# Editing a nanobody against a helix-turn-helix domain

The surface this nanobody covers is made of helices and neighbouring loops, with nonpolar side chains lying among polar and charged ones. It belongs to a helix-turn-helix domain-containing protein from Verrucomicrobiota. All structures and binding changes here are computed, and none is measured in the lab.

Target sequence: METSLSTESKPKLVDANGLLEVLFDKSSRPSVRWVRQMQAQRKIPYVKIGHLVRFDVEEVRQALSENCTVNPRRR

Starting nanobody: QVQLVETGGGLVQAGGSLRLSCAASGSTSSILTLGWFRQAPGKEREFVATILIYNGNTYYADSVKGRFTISRDNGKNMVYLQMHSLKPEDTAIYYCAAALRITPYNAGAFNYWGQGTQVTVSS

Predicted structure:
Amino acid sequence: METSLSTESKPKLVDANGLLEVLFDKSSRPSVRWVRQMQAQRKIPYVKIGHLVRFDVEEVRQALSENCTVNPRRR
Amino acid sequence: QVQLVETGGGLVQAGGSLRLSCAASGSTSSILTLGWFRQAPGKEREFVATILIYNGNTYYADSVKGRFTISRDNGKNMVYLQMHSLKPEDTAIYYCAAALRITPYNAGAFNYWGQGTQVTVSS
């Protein structure tokens, strides 16, 4: 699946490994457990197609970027 | 396209402090990692500090731990590097960098780079 050249074209759905390849460089790539944790914490969107879980990379990227802008603040 | 502009560099005596600022503009909604790297004359660019957008975790090179702090401004696309207890070996051009990936250390994974700001620490 595509690595870092996502465009504004039709959405492409990837599995958990494909998502990790896009979101992380190889040296920093966690296991599929990271994806499952993000799903469980409702930090990333996903789509169920029968028994399969798939991800729209651009929706995931946007969710990760938006969610983090609130939490790291110091008061 | 993302533009990064650093400010705050300069000349400081050993033991002193500086705060670098970086303003990110353009298509910043896709950025997942912000960071600082530095390059001394005749040396390769090295990692200094990163902050991951999605969870706020920070990472530091061993040589700067306890002395440097990376932070970002909520909603304004600003990232900062607060430097204390500066040493002559901290002398370098400091680069702000942004990545479309979650990448704590790897300069090769960063997509956007600023022009750099010189930090010179005199003994």
């Amino acid at each position: 699946m595509e690595t870092s050249l996502s465009t504004e074209s039709k959405p492409k759905l990837v599995d958990a490994n494909g998502l990790l390849e896009v979101l992380f460089d190889k040296s920093s790539r966690p296991s599929v457990r990271w994806v499952r944790q993000m799903q469980a914490q409702r930090k990333i969107p996903y789509v169920k197609i029968g028994h399969l879980v798939r991800f729209d990379v651009e929706e995931v990227r946007q969710a990760l970027s938006e969610n983090c802008t609130v939490n790291p603040r110091r008061r | 396209q993302v533009q990064l502009v650093e400010t705050g560099g300069g000349l400081v005596q050993a033991g002193g402090s500086l705060r670098l600022s970086c303003a990110a503009s353009g298509s910043t909604s896709s950025i997942l990692t912000l960071g600082w790297f530095r390059q001394a004359p005749g040396k390769e660019r090295e990692f200094v500090a990163t902050i991951l957008i999605y969870n706020g975790n920070t990472y530091y090179a061993d040589s700067v731990k306890g002395r440097f702090t990376i932070s970002r401004d909520n909603g304004k696309n600003m990232v900062y590097l607060q430097m204390h207890s500066l040493k002559p070996e901290d002398t370098a051009i400091y680069y702000c960098a942004a990545a479309l990936r979650i990448t704590p250390y790897n300069a090769g994974a960063f997509n956007y780079w600023g022009q750099g700001t010189q930090v010179t620490v005199s003994s």

Residues are numbered sequentially along each chain, with no antibody numbering scheme. Every edit is made to the nanobody, whose binding loops are CDR1, CDR2 and CDR3. Each design is built on and compared with the template, the most favorable sequence up to that point.

## Design 1: I31L

Problem: Does I31L, in CDR1, improve complementarity with the target?

Solution: No, predicted binding is about unchanged, and the template stays. Ile31 makes a backbone hydrogen bond to the target's Ser65. Leu31 only grazes that serine, and the binder's Leu32 loses its contact with it too. A similarly sized nonpolar residue seems acceptable even without these contacts.

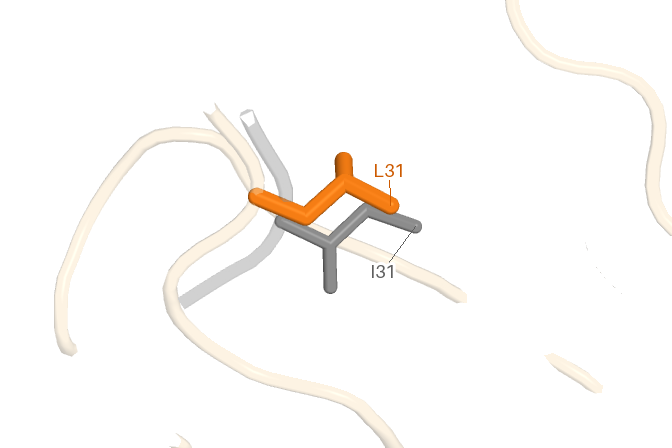
I31L, with the old side chain gray and the new one orange; target residues, blue in the close-ups, are too distant to appear here. Here and below, any dashes link polar atoms that lie close in one sampled model; the text goes by what most predictions agree on, which may be fewer bonds.

## Design 2: L100R

Problem: Suppose L100R is introduced in CDR3. What happens to binding?

Solution: Predicted binding increases, and this design becomes the template. Leu100 offers only a backbone hydrogen bond to the target's Arg61. Arg100 keeps it, lies against Arg61 and forms a salt bridge with the target's Glu58. That attraction apparently outweighs the cost of bringing two positive arginines together.

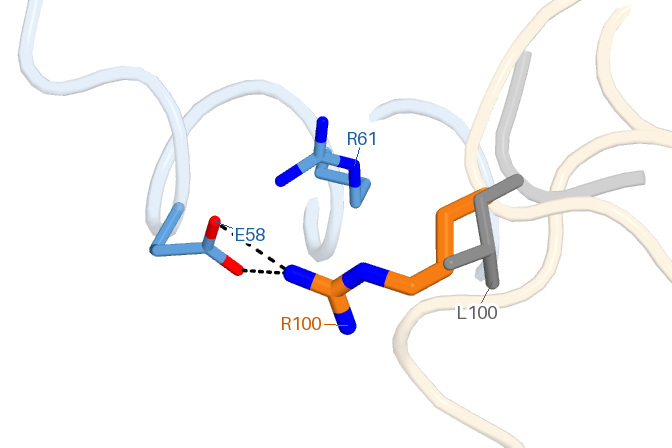
L100R beside the target's Glu58 and Arg61.

## Design 3: I102T

Problem: How does I102T, in CDR3, fare against the template?

Solution: It fares far worse in the prediction and is dropped. Ile102 rests against the target's Phe24, while its backbone hydrogen-bonds to Leu23 and Ser28. With threonine, the binder cannot be placed reliably. Threonine is branched like isoleucine, but its hydroxyl probably suits this nonpolar spot poorly.

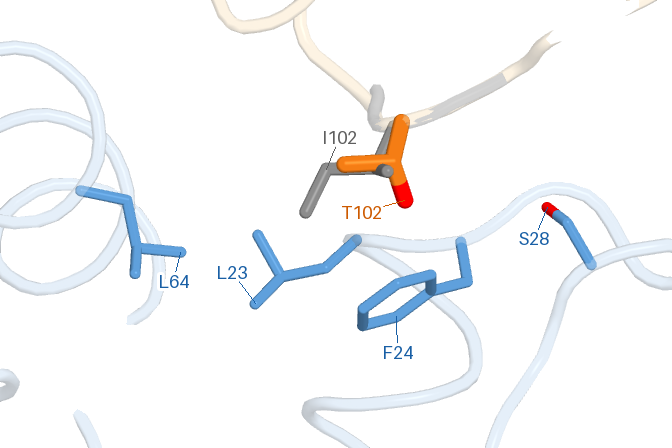
I102T laid onto the template's pose, near the target's Leu23, Phe24, Ser28 and Leu64.

## Design 4: Y54I

Problem: Does Y54I, in CDR2, give a better fit to the target?

Solution: No, predicted binding worsens sharply, so Tyr54 stays. The tyrosine lies against the target's Trp34 and Leu64 and hydrogen-bonds to Trp34. Isoleucine retains only the Leu64 contact, which suggests that a nonpolar side chain also needs the ring's reach.

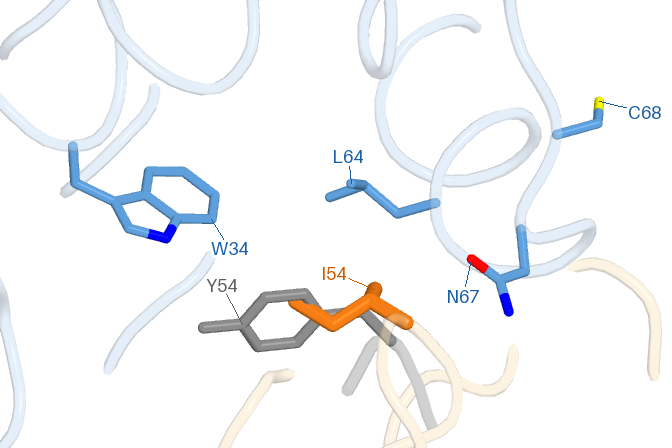
Y54I with the target's Trp34, Leu64, Asn67 and Cys68.

## Design 5: S29H/L52F

Problem: What happens to binding when S29H/L52F alters CDR1 and CDR2 together?

Solution: Predicted binding increases, and both edits enter the template. His29 keeps serine's backbone hydrogen bond to the target's Ser65 and adds contact with Gln62. Phe52 reaches the target's Ser28, whereas Leu52 has no lasting contact.

In CDR3, Arg101 gains a salt bridge with the target's Asp25 and a hydrogen bond to the Phe24 backbone, while Ile102 loses its bond to Ser28. Both new rings may help by covering more surface, but neither edit can be credited alone.

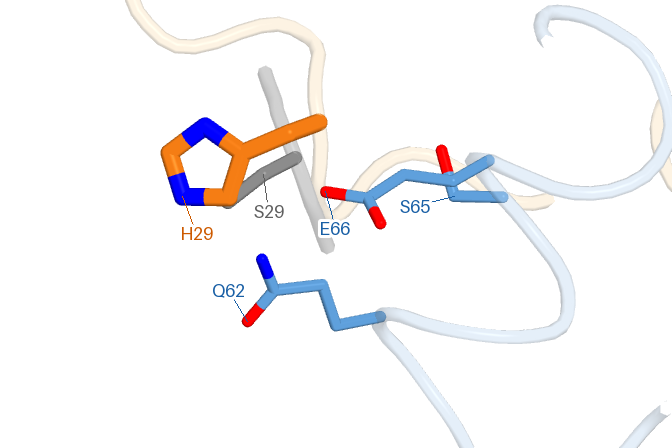
S29H near the target's Gln62, Ser65 and Glu66.

## Design 6: Y54A

Problem: How does Y54A compare with the template?

Solution: It is predicted to fare far worse and is set aside. In this template, Tyr54 touches the target's Phe24, Trp34 and Leu64. With alanine, no dependable binding arrangement emerges, plausibly because a methyl group leaves that nonpolar patch uncovered.

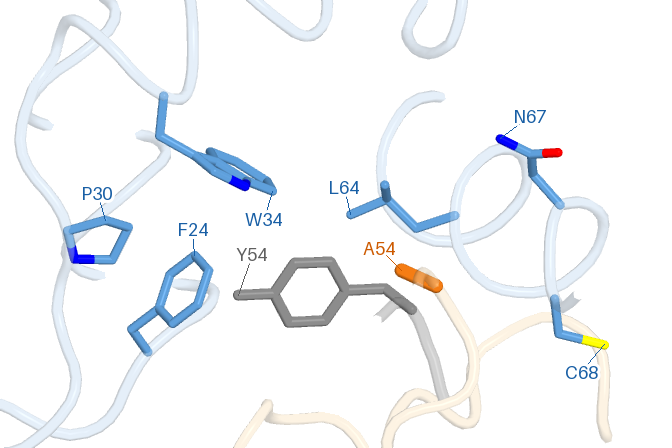
Y54A with target residues including Phe24, Trp34 and Leu64.

## Design 7: N55V/R100E

Problem: Does N55V/R100E, spanning CDR2 and CDR3, improve complementarity?

Solution: No, predicted binding worsens greatly, and neither edit is kept. The binder's placement becomes uncertain. Asn55 has no persistent target contact, while Arg100 pairs with the target's Glu58. Glutamate would turn that attraction into repulsion, but the valine may also contribute to the loss.

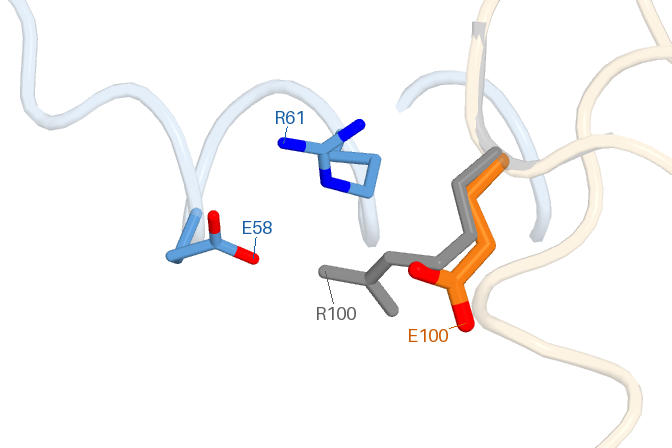
R100E laid onto the template's pose, beside the target's Glu58 and Arg61.

## Design 8: I102W

Problem: If I102W is introduced, what happens to binding?

Solution: Predicted binding falls steeply, and the template is unchanged. Ile102 now pairs backbone to backbone with the target's Leu23 and Asp25 while touching Phe24. Tryptophan yields no trustworthy complex. Its double ring is probably too bulky for a place where the two backbones run so close.

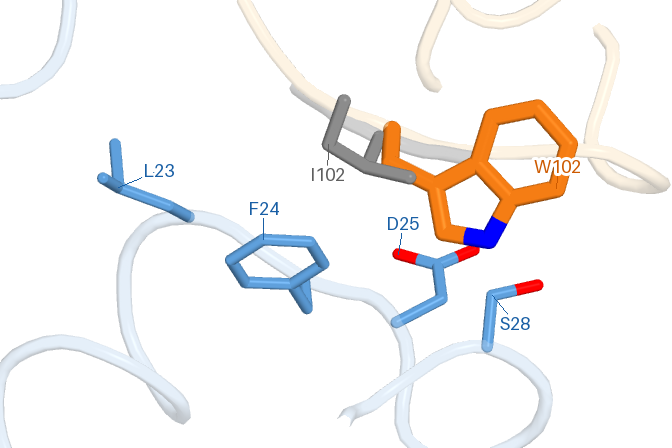
I102W laid onto the template's pose, with the target's Leu23, Phe24, Asp25 and Ser28.

## Design 9: I102V

Problem: How does I102V fare against the target?

Solution: It fares better in the prediction and becomes the template. Val102 preserves isoleucine's backbone bonds to the target's Leu23 and Asp25 and its contact with Phe24. The binder's Leu32 also gains contact with Leu23. Being slightly smaller, valine may let the surfaces settle together, without threonine's polarity or tryptophan's bulk.

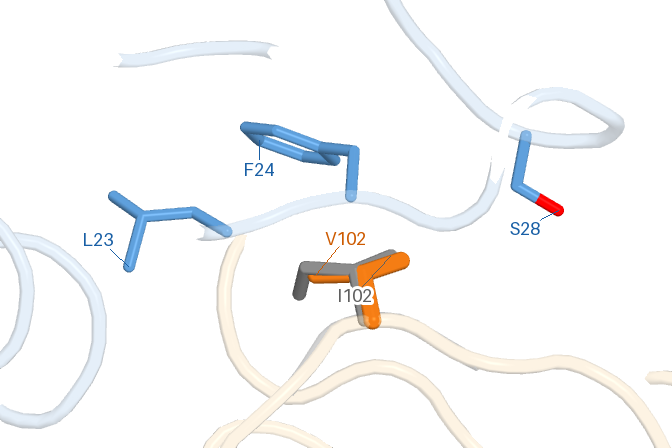
I102V near the target's Leu23, Phe24 and Ser28.

## Design 10: S30G/I53R

Problem: Does S30G/I53R, in CDR1 and CDR2, improve the interface?

Solution: No, predicted binding is much weaker, and both edits are discarded. In the template, Ser30 skims the target's Arg61 and Ser65, and Ile53 sits against Ser65. The edited binder has no well-defined position. Glycine may loosen CDR1, or the long, charged arginine may fit poorly; the pair does not tell us which.

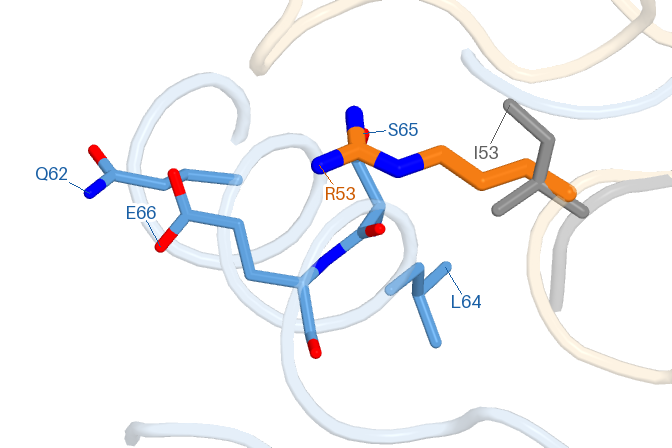
I53R laid onto the template's pose, near the target's Gln62, Leu64, Ser65 and Glu66.

## Design 11: P104L

Problem: What does P104L, in CDR3, do to binding?

Solution: Predicted binding decreases sharply, so Pro104 stays. The proline only brushes the target's Asp25, Ser27 and Ser28. Leucine makes no stable contact and the binder shifts, separating its Thr28 from the target's Ser65 and its His29 from Gln62. Proline's rigidity probably helps shape the loop.

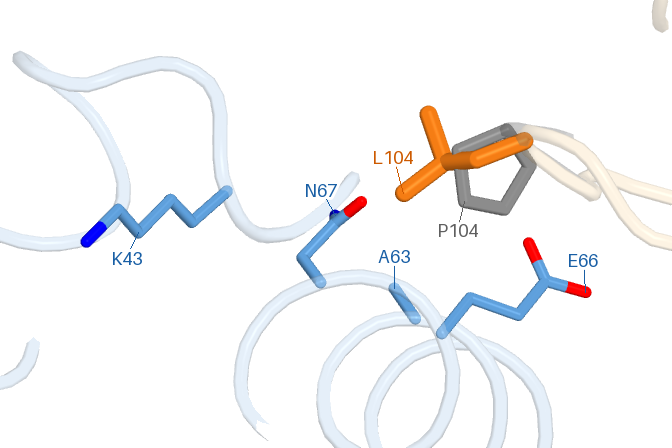
P104L with the template laid onto the new pose, near the target's Lys43, Ala63, Glu66 and Asn67.

## Design 12: I31Y

Problem: How does I31Y measure up to the template?

Solution: It is predicted to fare worse and is not kept. Ile31's backbone hydrogen bond to the target's Ser65 gives way to a glancing contact. Leucine loses that bond without a clear penalty, so tyrosine's size or shape is the likelier cause.

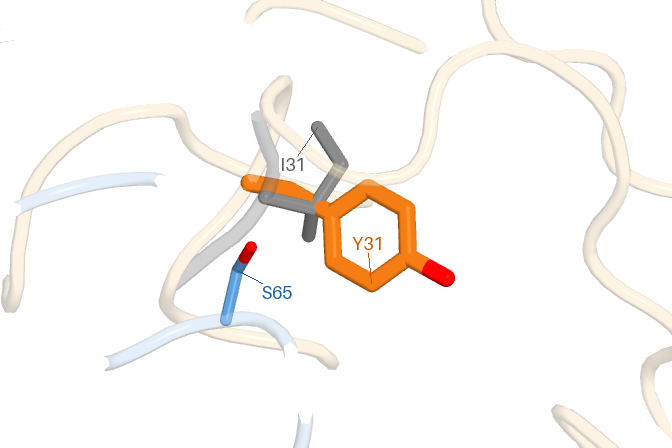
I31Y beside the target's Ser65.

## Design 13: T28N

Problem: Does T28N, in CDR1, improve complementarity?

Solution: No, predicted binding is about the same, and Thr28 remains. Its backbone hydrogen-bonds to the target's Ser65, which Asn28 only just reaches. This bond seems dispensable when another small polar residue fills the position.

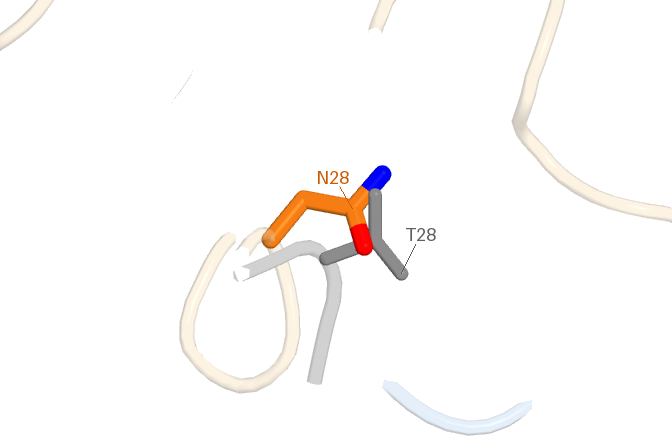
T28N, with no target residue near enough to be drawn.

## Design 14: N55G

Problem: Suppose N55G is introduced in CDR2. What happens to binding?

Solution: Predicted binding drops heavily, and the template keeps Asn55. Neither residue holds a contact with the target, but their neighbours change. The binder's Phe52 leaves the target's Ser28, and Tyr54 trades Phe24 for Met38 and Asn67. Asparagine may support the loop shape that positions both rings, so N55V could also have mattered in design 7.

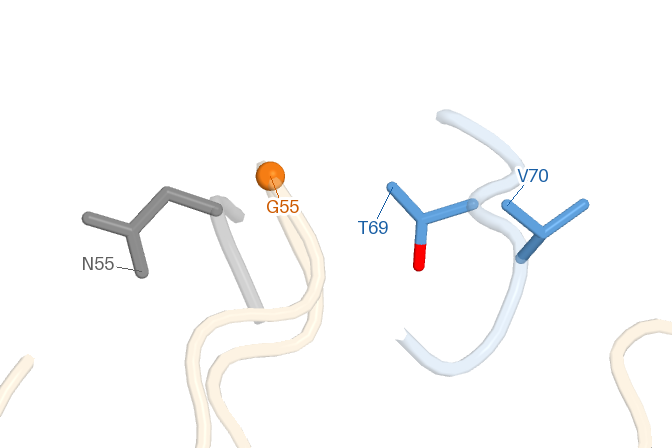
N55G near the target's Thr69 and Val70.

## Design 15: H29L

Problem: How does H29L, in CDR1, fare against the template?

Solution: It fares far worse in the prediction and is dropped. His29 touches the target's Gln62 and bonds through its backbone to Ser65. Leu29 sustains no contact, and the binder moves. Serine and histidine both allow that bond, so this polar stretch of helix may prefer a polar partner.

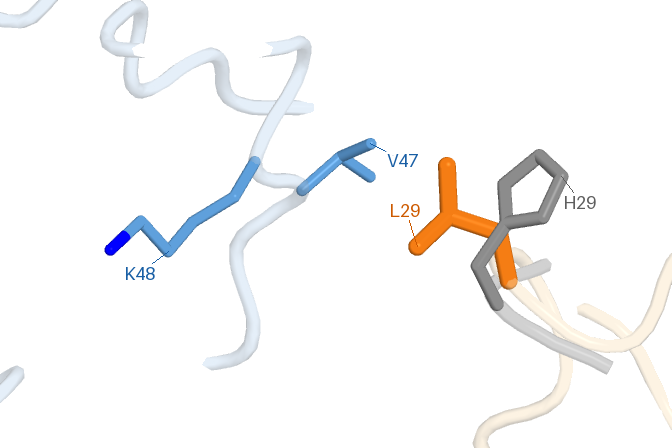
H29L with the template laid onto the new pose, near the target's Val47 and Lys48.

## Design 16: Y54D

Problem: Does Y54D make a better match for the target?

Solution: No, predicted binding worsens greatly, and Tyr54 stays. In place of the ring's contacts with the target's Phe24, Trp34 and Leu64, there is no convincing complex. Aspartate is short, and burying its charge among these nonpolar residues would likely be costly.

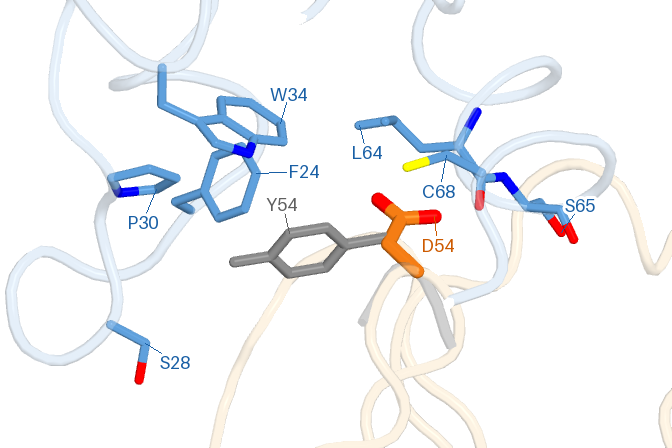
Y54D laid onto the template's pose, with target residues including Phe24, Trp34 and Leu64.

## Design 17: F52M

Problem: What happens to binding with F52M, in CDR2?

Solution: Predicted binding decreases, so Phe52 is retained. Methionine loses the ring's contact with the target's Ser28, although the binder's Val102 gains a backbone hydrogen bond to that serine and Pro104 settles against it. Leucine also lacks a lasting contact here, suggesting that a broad, rigid ring fills the space better.

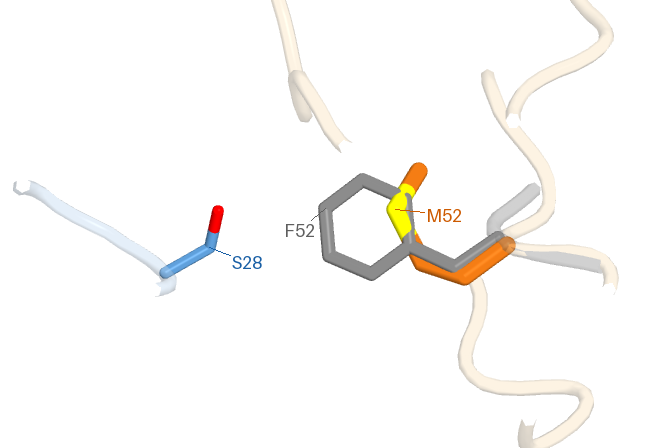
F52M beside the target's Ser28.

## Design 18: Y54L

Problem: How does Y54L fare against the target?

Solution: It is predicted to fare far worse and is set aside. Leucine keeps tyrosine's contacts with the target's Phe24 and Leu64 but misses Trp34. In CDR1, Thr28 and Ile31 lose their backbone bonds to the target's Ser65, and Leu32 parts from Leu64. As with isoleucine, partial coverage of the patch appears insufficient.

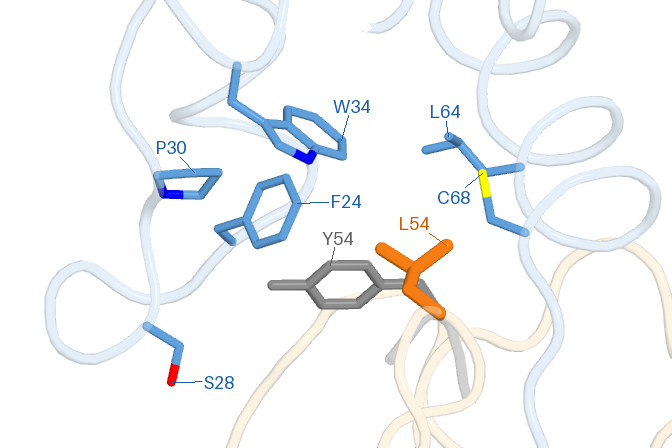
Y54L with target residues including Phe24, Trp34 and Leu64.

## Design 19: I31S

Problem: Does I31S improve complementarity with the target?

Solution: No, predicted binding worsens sharply, and Ile31 stays. Serine could in principle make the same backbone bond to the target's Ser65, yet the binder's location becomes unclear. Together with leucine and tyrosine, this suggests that a medium-sized aliphatic side chain supports CDR1, though the target contacts alone do not explain it.

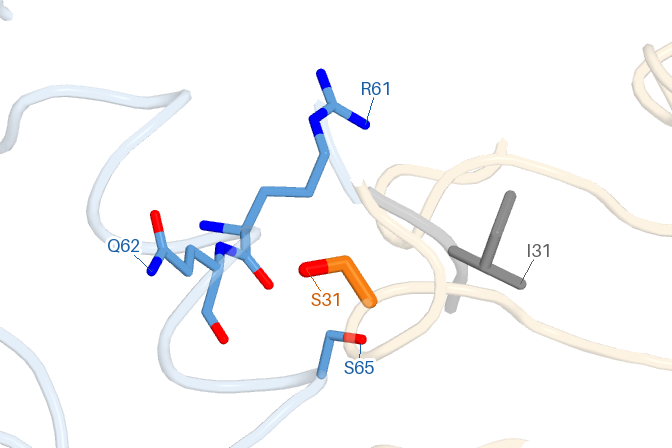
I31S laid onto the template's pose, near the target's Arg61, Gln62 and Ser65.

## What this target wants from a binder

The best design is design 9, carrying S29H/L52F/L100R/I102V. It is predicted to bind far better than the starting nanobody, and its interface is modelled with confidence.

Final sequence: QVQLVETGGGLVQAGGSLRLSCAASGSTHSILTLGWFRQAPGKEREFVATIFIYNGNTYYADSVKGRFTISRDNGKNMVYLQMHSLKPEDTAIYYCAAARRVTPYNAGAFNYWGQGTQVTVSS

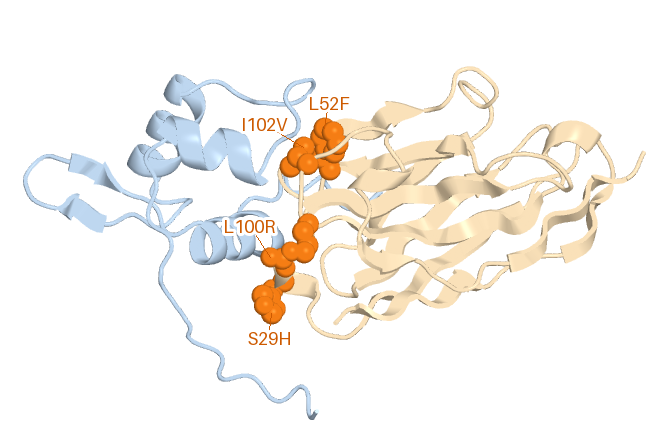
The final complex, with the target pale blue, the binder pale orange and the side chains that differ from the start as orange spheres.

On the target's nonpolar patch, the predictions favor tyrosine at binder position 54, spanning Phe24, Trp34 and Leu64. They favor compact, nonpolar valine at 102, where the binder's backbone pairs with the target's Leu23 and Asp25. The binder's Leu32 adds contact with Leu23 and Leu64.

Around that patch, they favor arginine at 100, facing the target's Glu58. The binder's Arg101 and Thr103 engage Asp25, though neither is varied here. Histidine is favored at 29, against the target's Gln62 and Ser65, and phenylalanine at 52, against Ser28. Isoleucine or leucine suits position 31, and Asn55 and Pro104 appear to maintain loop shape despite little direct contact.

The predictions argue against smaller or charged replacements for Tyr54, polarity or bulk at 102, leucine at 29, methionine at 52, and serine or tyrosine at 31. They also disfavor glycine at 55, leucine at 104, and the pairs N55V/R100E and S30G/I53R.